# Tuning a minibinder against a YolD-like protein

The surface this binder covers on its target, a YolD-like protein from Bacillales, has two parts. One is a helical stretch rich in aromatic side chains, and the other is a set of neighbouring strands where a tyrosine lies among polar and charged residues.

Target sequence: MRQLNLFELEFEQHQPKFQLMDTVKVILIDEQLDSETYHYRKFYEAHIINKAGEITNIHISPAGVTYEVDIYGAKYYLLEEELI

The 93-residue helical starting binder: NNASEEERREVEAMFPGALGPLAHIRRMIDAAREDKEQLRKILALIERTLADSQFALSWYREYEFNEEKIALLLEYIAAYSEMRIEVIRLLAQ

Backbone model:
Amino acid sequence: MRQLNLFELEFEQHQPKFQLMDTVKVILIDEQLDSETYHYRKFYEAHIINKAGEITNIHISPAGVTYEVDIYGAKYYLLEEELI
Amino acid sequence: NNASEEERREVEAMFPGALGPLAHIRRMIDAAREDKEQLRKILALIERTLADSQFALSWYREYEFNEEKIALLLEYIAAYSEMRIEVIRLLAQ
Repeated sequence: MRQLNLFELEFEQHQPKFQLMDTVKVILIDEQLDSETYHYRKFYEAHIINKAGEITNIHISPAGVTYEVDIYGAKYYLLEEELI
Repeated sequence: NNASEEERREVEAMFPGALGPLAHIRRMIDAAREDKEQLRKILALIERTLADSQFALSWYREYEFNEEKIALLLEYIAAYSEMRIEVIRLLAQ
């Protein structure tokens, strides 16, 4: 099964910065970091910028961490770089 | 697609909703896979993003012809169309 040890294969896993039930604040991501996400939030979901919410789920993949955040009773999917 | 980073940013500046965050939308679908309420919201987002991309495409074809920006928009429209089909299938399950 294994030609490489399991440790060498696991380092792609991202460690989430926040935990379930944490209160977080949505910030507008740096346009230079992620222009597509910057324009998406600013154009479609500007109303959640600078609002506080509660983490209700965390999805971890090789591409990164996506948080499900409850903001005034609606759920949003936010990047780690969009939260403080 | 051969659009330069400058050409992408010009499209984003002129048509802010036209080049939505493809990778993040993909991750949103995966995160919401078993939540039909959220999938319906994602579908509405995809449909709005498609409309904005199609409007931008029409603009570049009619008023400011640019092969690279047109190809970029067609790439995004194709990707959104595939994701739309996937979300519709998930909602039908």

All structures and binding outcomes here are computed predictions, not measurements. Each trial makes one or two replacements in the template, meaning the best design so far. Target residues are labelled as such, and all others belong to the binder.

## 1. Pro16 to Asn and Leu45 to Ile

Pro16, in helix 1, rests on target Phe43, while Leu45, in helix 2, lies against target Tyr40 and Tyr44. Are these replacements likely to reinforce the interaction?

Result: No, they are predicted to undermine it. The variant has no reliable bound position, so contacts cannot tell us which replacement is responsible.

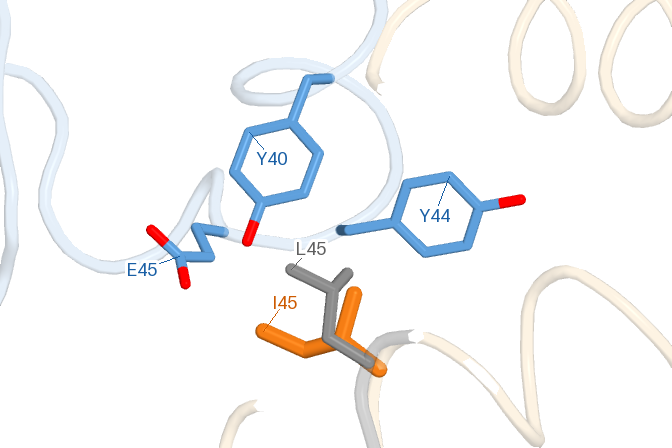
Leu45 to Ile near target Tyr40, Tyr44 and Glu45, with the old side chain gray, the new one orange and target residues blue. In every panel, a dashed line is a polar contact in that particular model; the text counts only contacts that most of the models share.

## 2. Gly17 to Phe

The backbone of Gly17, in helix 1, hydrogen-bonds to target Tyr44. Would swapping the template for the Phe variant improve binding?

Result: No, a large predicted setback. No convincing complex emerges. Glycine probably lets the helix approach so closely that a ring has no room.

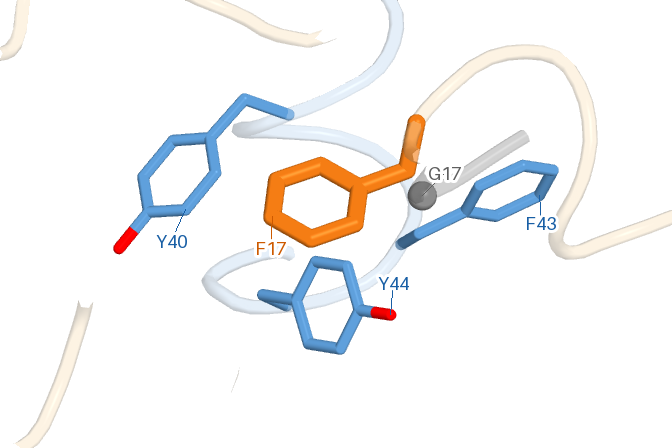
Gly17 to Phe beside target Tyr40, Phe43 and Tyr44.

## 3. Pro16 to Asp

Pro16 still leans on target Phe43. Would the Asp variant be preferred over the template?

Result: No, neither is predicted to bind better, so the template stays. The binder shifts, placing Asp16 against target His39. His24 and Arg27 reach target Tyr40 and Leu79, respectively, while Arg8 loses its salt bridge to target Glu36. Gains and losses may cancel.

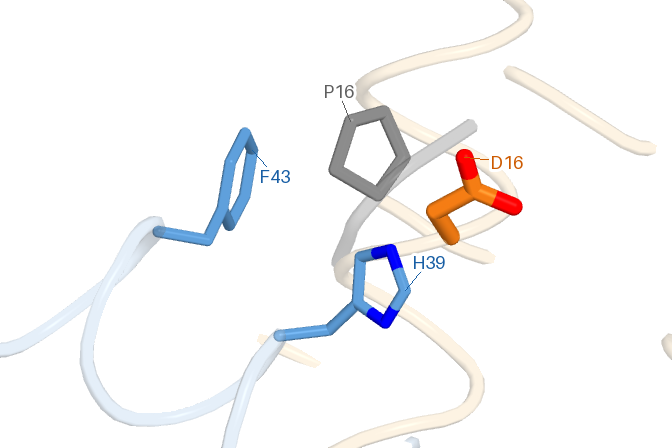
Pro16 to Asp with target His39 and Phe43.

## 4. Gly20 to His and Arg27 to Asn

In helix 1, Gly20 grazes target Glu36, and Arg27 hydrogen-bonds to the backbone of target Ala63. Which way does this pair shift affinity?

Result: Downward; predicted affinity drops sharply. The binder cannot be placed with confidence. Added bulk at 20, shorter reach at 27 or both could be responsible.

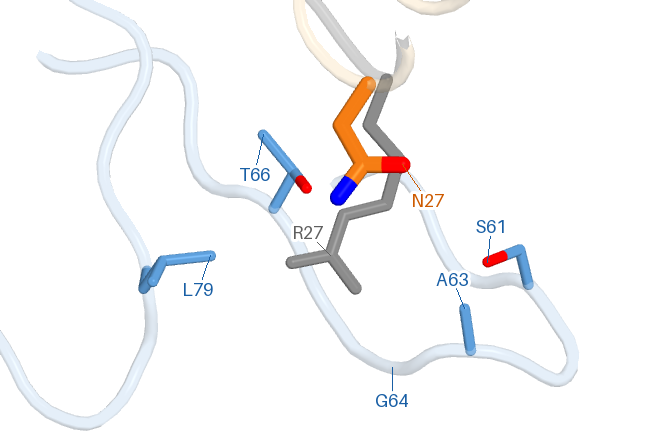
Arg27 to Asn, overlaid on the template's pose, near target Ser61, Ala63, Thr66 and Leu79.

## 5. Pro16 to Asp and Thr49 to Val

Pro16 contacts target Phe43, and Thr49, in helix 2, only brushes target Tyr44. Which binds more strongly, variant or template?

Result: The variant is predicted to be far stronger and becomes the template. Val49 settles against target Tyr44, Asp16 meets target His39, and Met14 takes over target Phe43. Since Asp16 alone makes little difference, Val49 likely drives the gain, at least alongside Asp16. Trading threonine's hydroxyl for a methyl plausibly suits the aromatic ring.

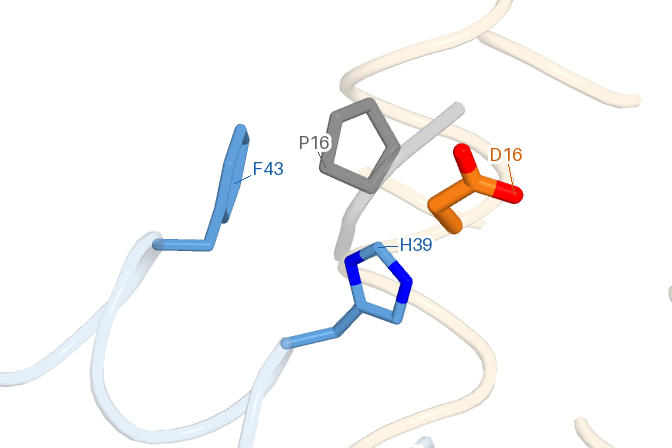
Pro16 to Asp in the double variant, near target His39 and Phe43.

## 6. Arg27 to Leu

Arg27 now lies against target Leu79. What does leucine here do to affinity?

Result: It lowers predicted affinity. Leu27 merely skims target Ser61 and Thr66, while His24 leaves target Tyr40 and Ala31 leaves target His59. This partly polar patch may prefer a long side chain with a polar tip.

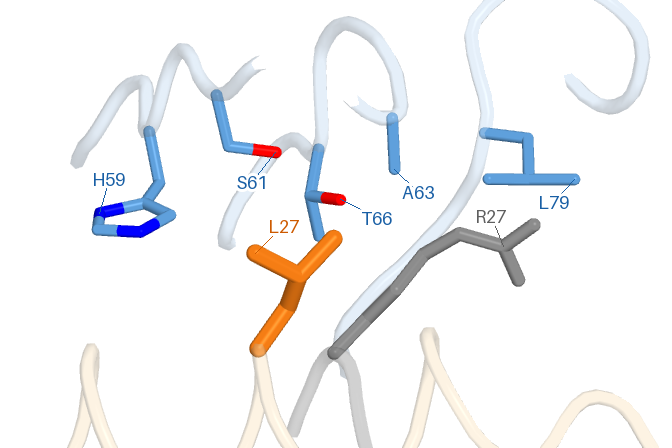
Arg27 to Leu among target His59, Ser61, Thr66 and Leu79.

## 7. Gly20 to His

Gly20 sits just within reach of target Glu36 and Tyr40. Is histidine likely to reinforce the interaction?

Result: No, it is predicted to undermine it severely. His20 presses against target Glu36 and His39, but that added contact may reflect crowding where the helix passes close to the target.

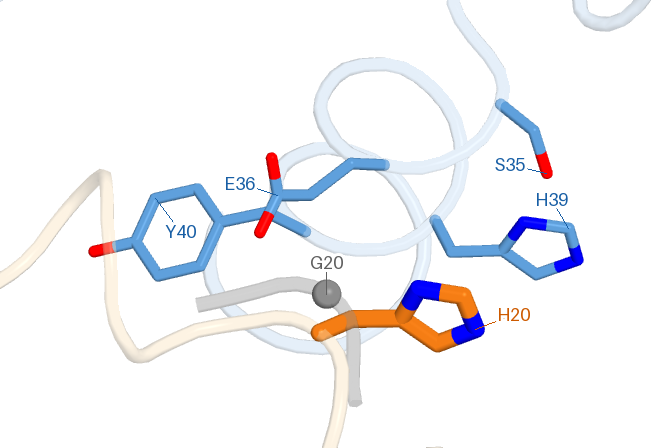
Gly20 to His beside target Ser35, Glu36, His39 and Tyr40.

## 8. Ala23 to Pro

Ala23, in helix 1, makes glancing contact with target Glu36. Would switching to the Pro variant improve binding?

Result: No, a predicted setback. Pro23 has no consistent target contact, and Arg27 moves from target Leu79 to target Thr66. Proline lacks the backbone hydrogen that helices use for bonding, so it may distort this stretch.

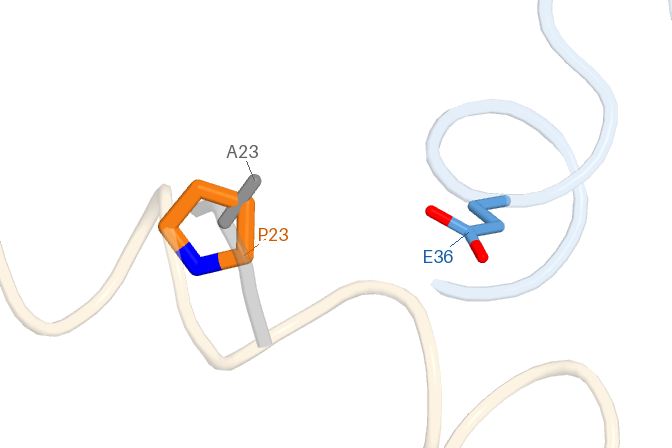
Ala23 to Pro near target Glu36.

## 9. Gly20 to Ile and Asp52 to Met

Gly20 lightly touches target Glu36 and Tyr40. Asp52, in helix 2, hydrogen-bonds to target Tyr44. Would this variant be preferred over the template?

Result: No, the template is predicted to bind far better. The variant finds no dependable binding mode. Bulk at 20 would echo trial 7, but methionine also gives up aspartate's hydrogen-bonding group, and the effects cannot be separated.

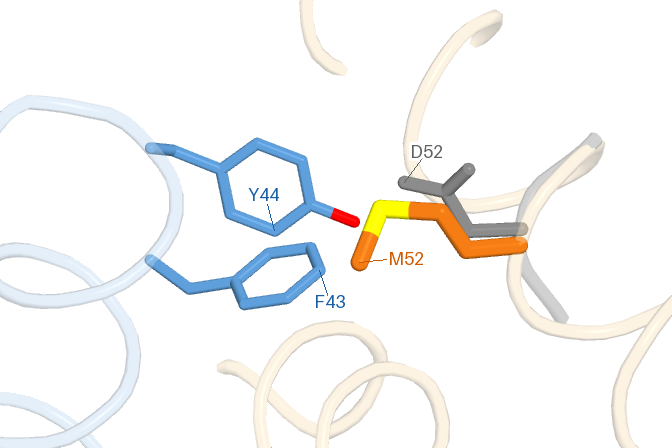
Asp52 to Met, overlaid on the template's pose, with target Phe43 and Tyr44.

## 10. Pro21 to Ala

Pro21, in helix 1, sits against target Tyr40 and Tyr44. In which direction does alanine move affinity?

Result: Upward; predicted affinity rises greatly, and this becomes the template. Ala21 keeps only target Tyr40, Leu45 leaves target Tyr44, and Asp35, in a loop, loses its salt bridge to target Lys75. The contacts do not explain the gain. Alanine may allow a more regular helix while staying small enough to fit.

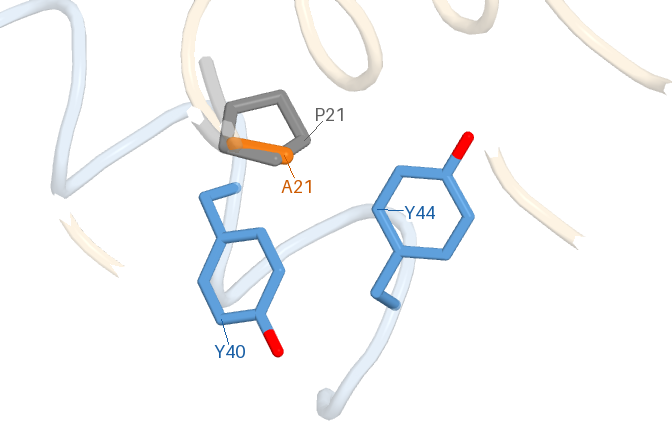
Pro21 to Ala with target Tyr40 and Tyr44.

## 11. Asp30 to Thr and Asp52 to Glu

Asp30, in helix 1, scarcely reaches target His59, while Asp52 both touches and hydrogen-bonds to target Tyr44. Does the variant or the template bind more strongly?

Result: The template is predicted to be stronger. Thr30 makes no lasting contact. Glu52 keeps the hydrogen bond and reaches target Phe43, and the salt bridge from Asp35 to target Lys75 returns. These contacts leave the decline unexplained, and either replacement could cause it.

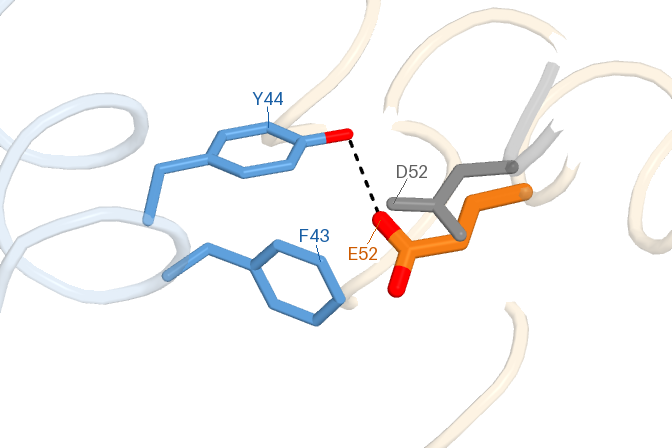
Asp52 to Glu beside target Phe43 and Tyr44.

## 12. His24 to Gln

His24, in helix 1, rests on target Tyr40 and hydrogen-bonds to target Arg41. What does glutamine do to affinity?

Result: It raises predicted affinity, and Gln24 joins the template. It keeps those interactions and adds a hydrogen bond to the backbone of target Tyr77, while Arg27 gains one to target Thr37. The flexible amide probably aligns with these polar partners more easily than a rigid ring.

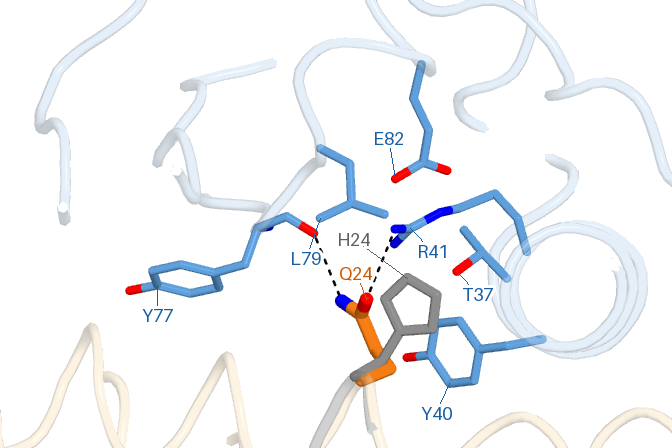
His24 to Gln among target Thr37, Tyr40, Arg41 and Tyr77.

## 13. Gln24 to Trp

Gln24 links target Tyr40 and Arg41 with the backbone of target Tyr77. Is tryptophan likely to reinforce the interaction?

Result: No, it is predicted to weaken it greatly. Trp24 spreads across target Thr37, Tyr40, Arg41 and Tyr77 through Leu79, hydrogen-bonding to target Thr37. However, glutamine's hydrogen bonds vanish, and Arg27 loses target Thr37 and Leu79. Broad contact apparently cannot replace that polar network.

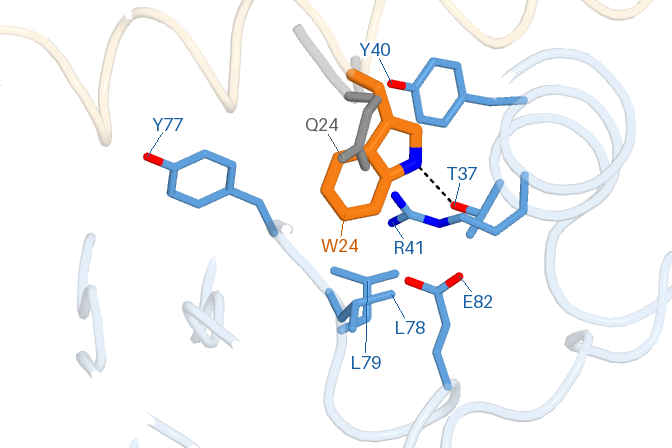
Gln24 to Trp among target Thr37, Tyr40, Arg41, Tyr77 and Leu79.

## 14. Ala21 to Arg

Ala21 nestles against target Tyr40. Would trading the template for the Arg variant improve binding?

Result: No, a major predicted setback. The bound arrangement becomes uncertain. A long, charged side chain probably cannot fit so close to the target's aromatic rings.

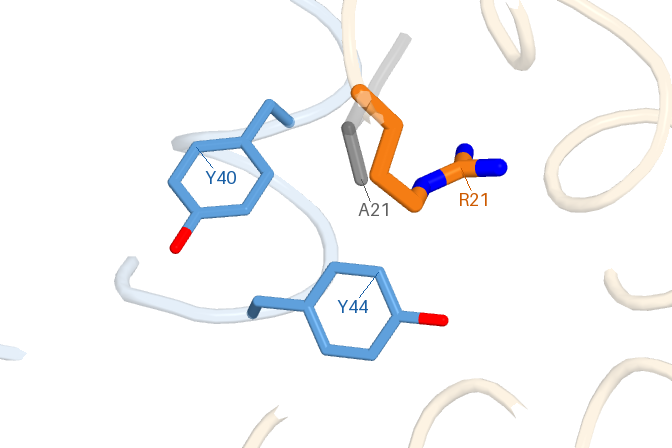
Ala21 to Arg near target Tyr40 and Tyr44.

## 15. Ala21 to Ser and Gln24 to His

Both residues touch target Tyr40, and Gln24 also hydrogen-bonds to target Arg41 and Tyr77. Would this variant be preferred for engaging the target?

Result: No, the template is expected to bind better. Ser21 stays on target Tyr40, while His24 bonds to target Thr37 in place of glutamine's partners. Reversing trial 12 could account for the loss, leaving serine's own effect unclear.

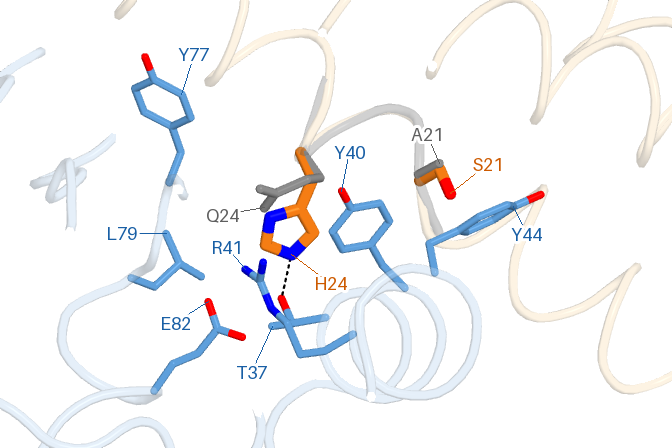
Ala21 to Ser and Gln24 to His with target Thr37, Tyr40, Arg41, Tyr44 and Tyr77.

## 16. Asp16 to Asn

Asp16 lies against target His39. Which way does asparagine shift affinity?

Result: Neither way; predicted affinity is about the same, and the template keeps Asp16. Asn16 makes the same contact, suggesting that the negative charge matters little.

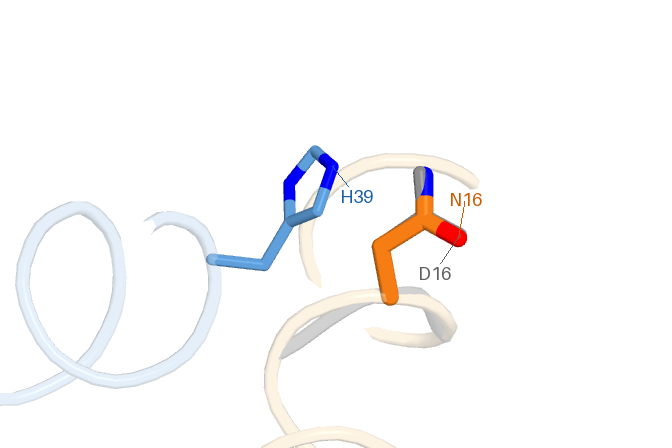
Asp16 to Asn beside target His39.

## 17. Ala21 to Val

Ala21 contacts target Tyr40. Which binds more strongly, the Val variant or the template?

Result: The template, by a wide predicted margin. Val21 touches target Tyr40 and Tyr44, but Asp16 loses target His39, and Asp52 sits less snugly against target Tyr44. Branched valine may wedge the surfaces apart, and it also suits helices less well than alanine.

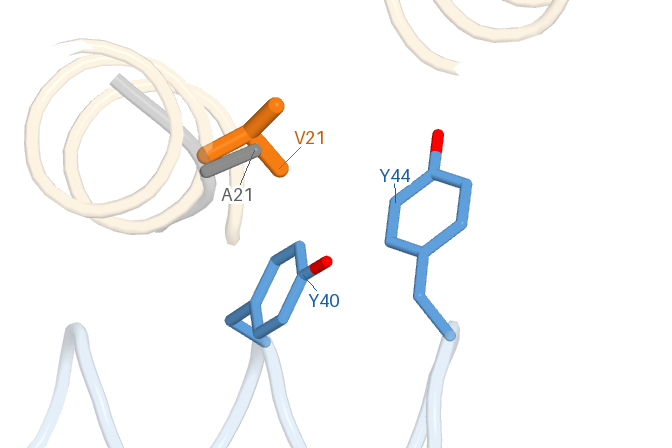
Ala21 to Val with target Tyr40 and Tyr44.

## What this target wants from a binder

The best design comes from trial 12 and is predicted to bind far better than the start. It carries Pro16 to Asp, Pro21 to Ala, His24 to Gln and Thr49 to Val.

Final sequence: NNASEEERREVEAMFDGALGALAQIRRMIDAAREDKEQLRKILALIERVLADSQFALSWYREYEFNEEKIALLLEYIAAYSEMRIEVIRLLAQ

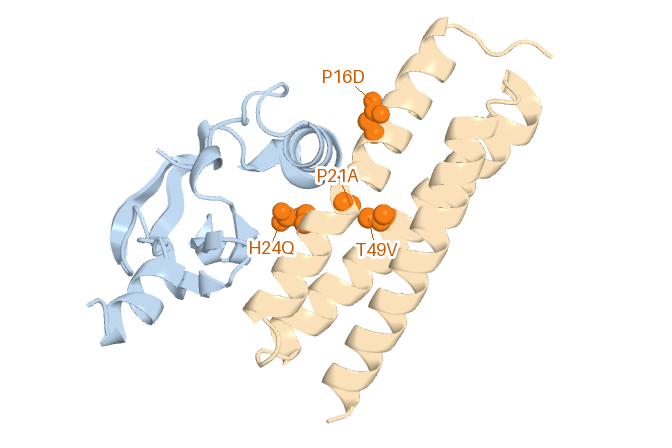
The final complex, with the target pale blue, the binder pale orange and side chains that differ from the start as orange spheres.

Along the target's aromatic helix, the predictions favor small residues on binder helix 1: glycine at 17 and 20, and alanine at 21 against target Tyr40. From helix 2, they favor nonpolar Val49 against target Tyr44, alongside Arg48 and the hydrogen-bonding Asp52. Position 16 is more forgiving, with Asp and Asn faring alike.

Between the target's helix and strands, they favor flexible polar side chains: Gln24 bonding to target Arg41 and the backbone of target Tyr77, and Arg27 reaching target Thr37 and Leu79. Met28, Ala31 and Ala32 cover target Tyr77, and Ala13 and Met14 cover target Phe43, though no trial tests these positions.

The predictions argue against bulk at 17, 20 and 21, proline at 21 or 23, tryptophan at 24 and leucine at 27. On this surface, they favor a close fit and well-placed hydrogen bonds over simply touching more of the target.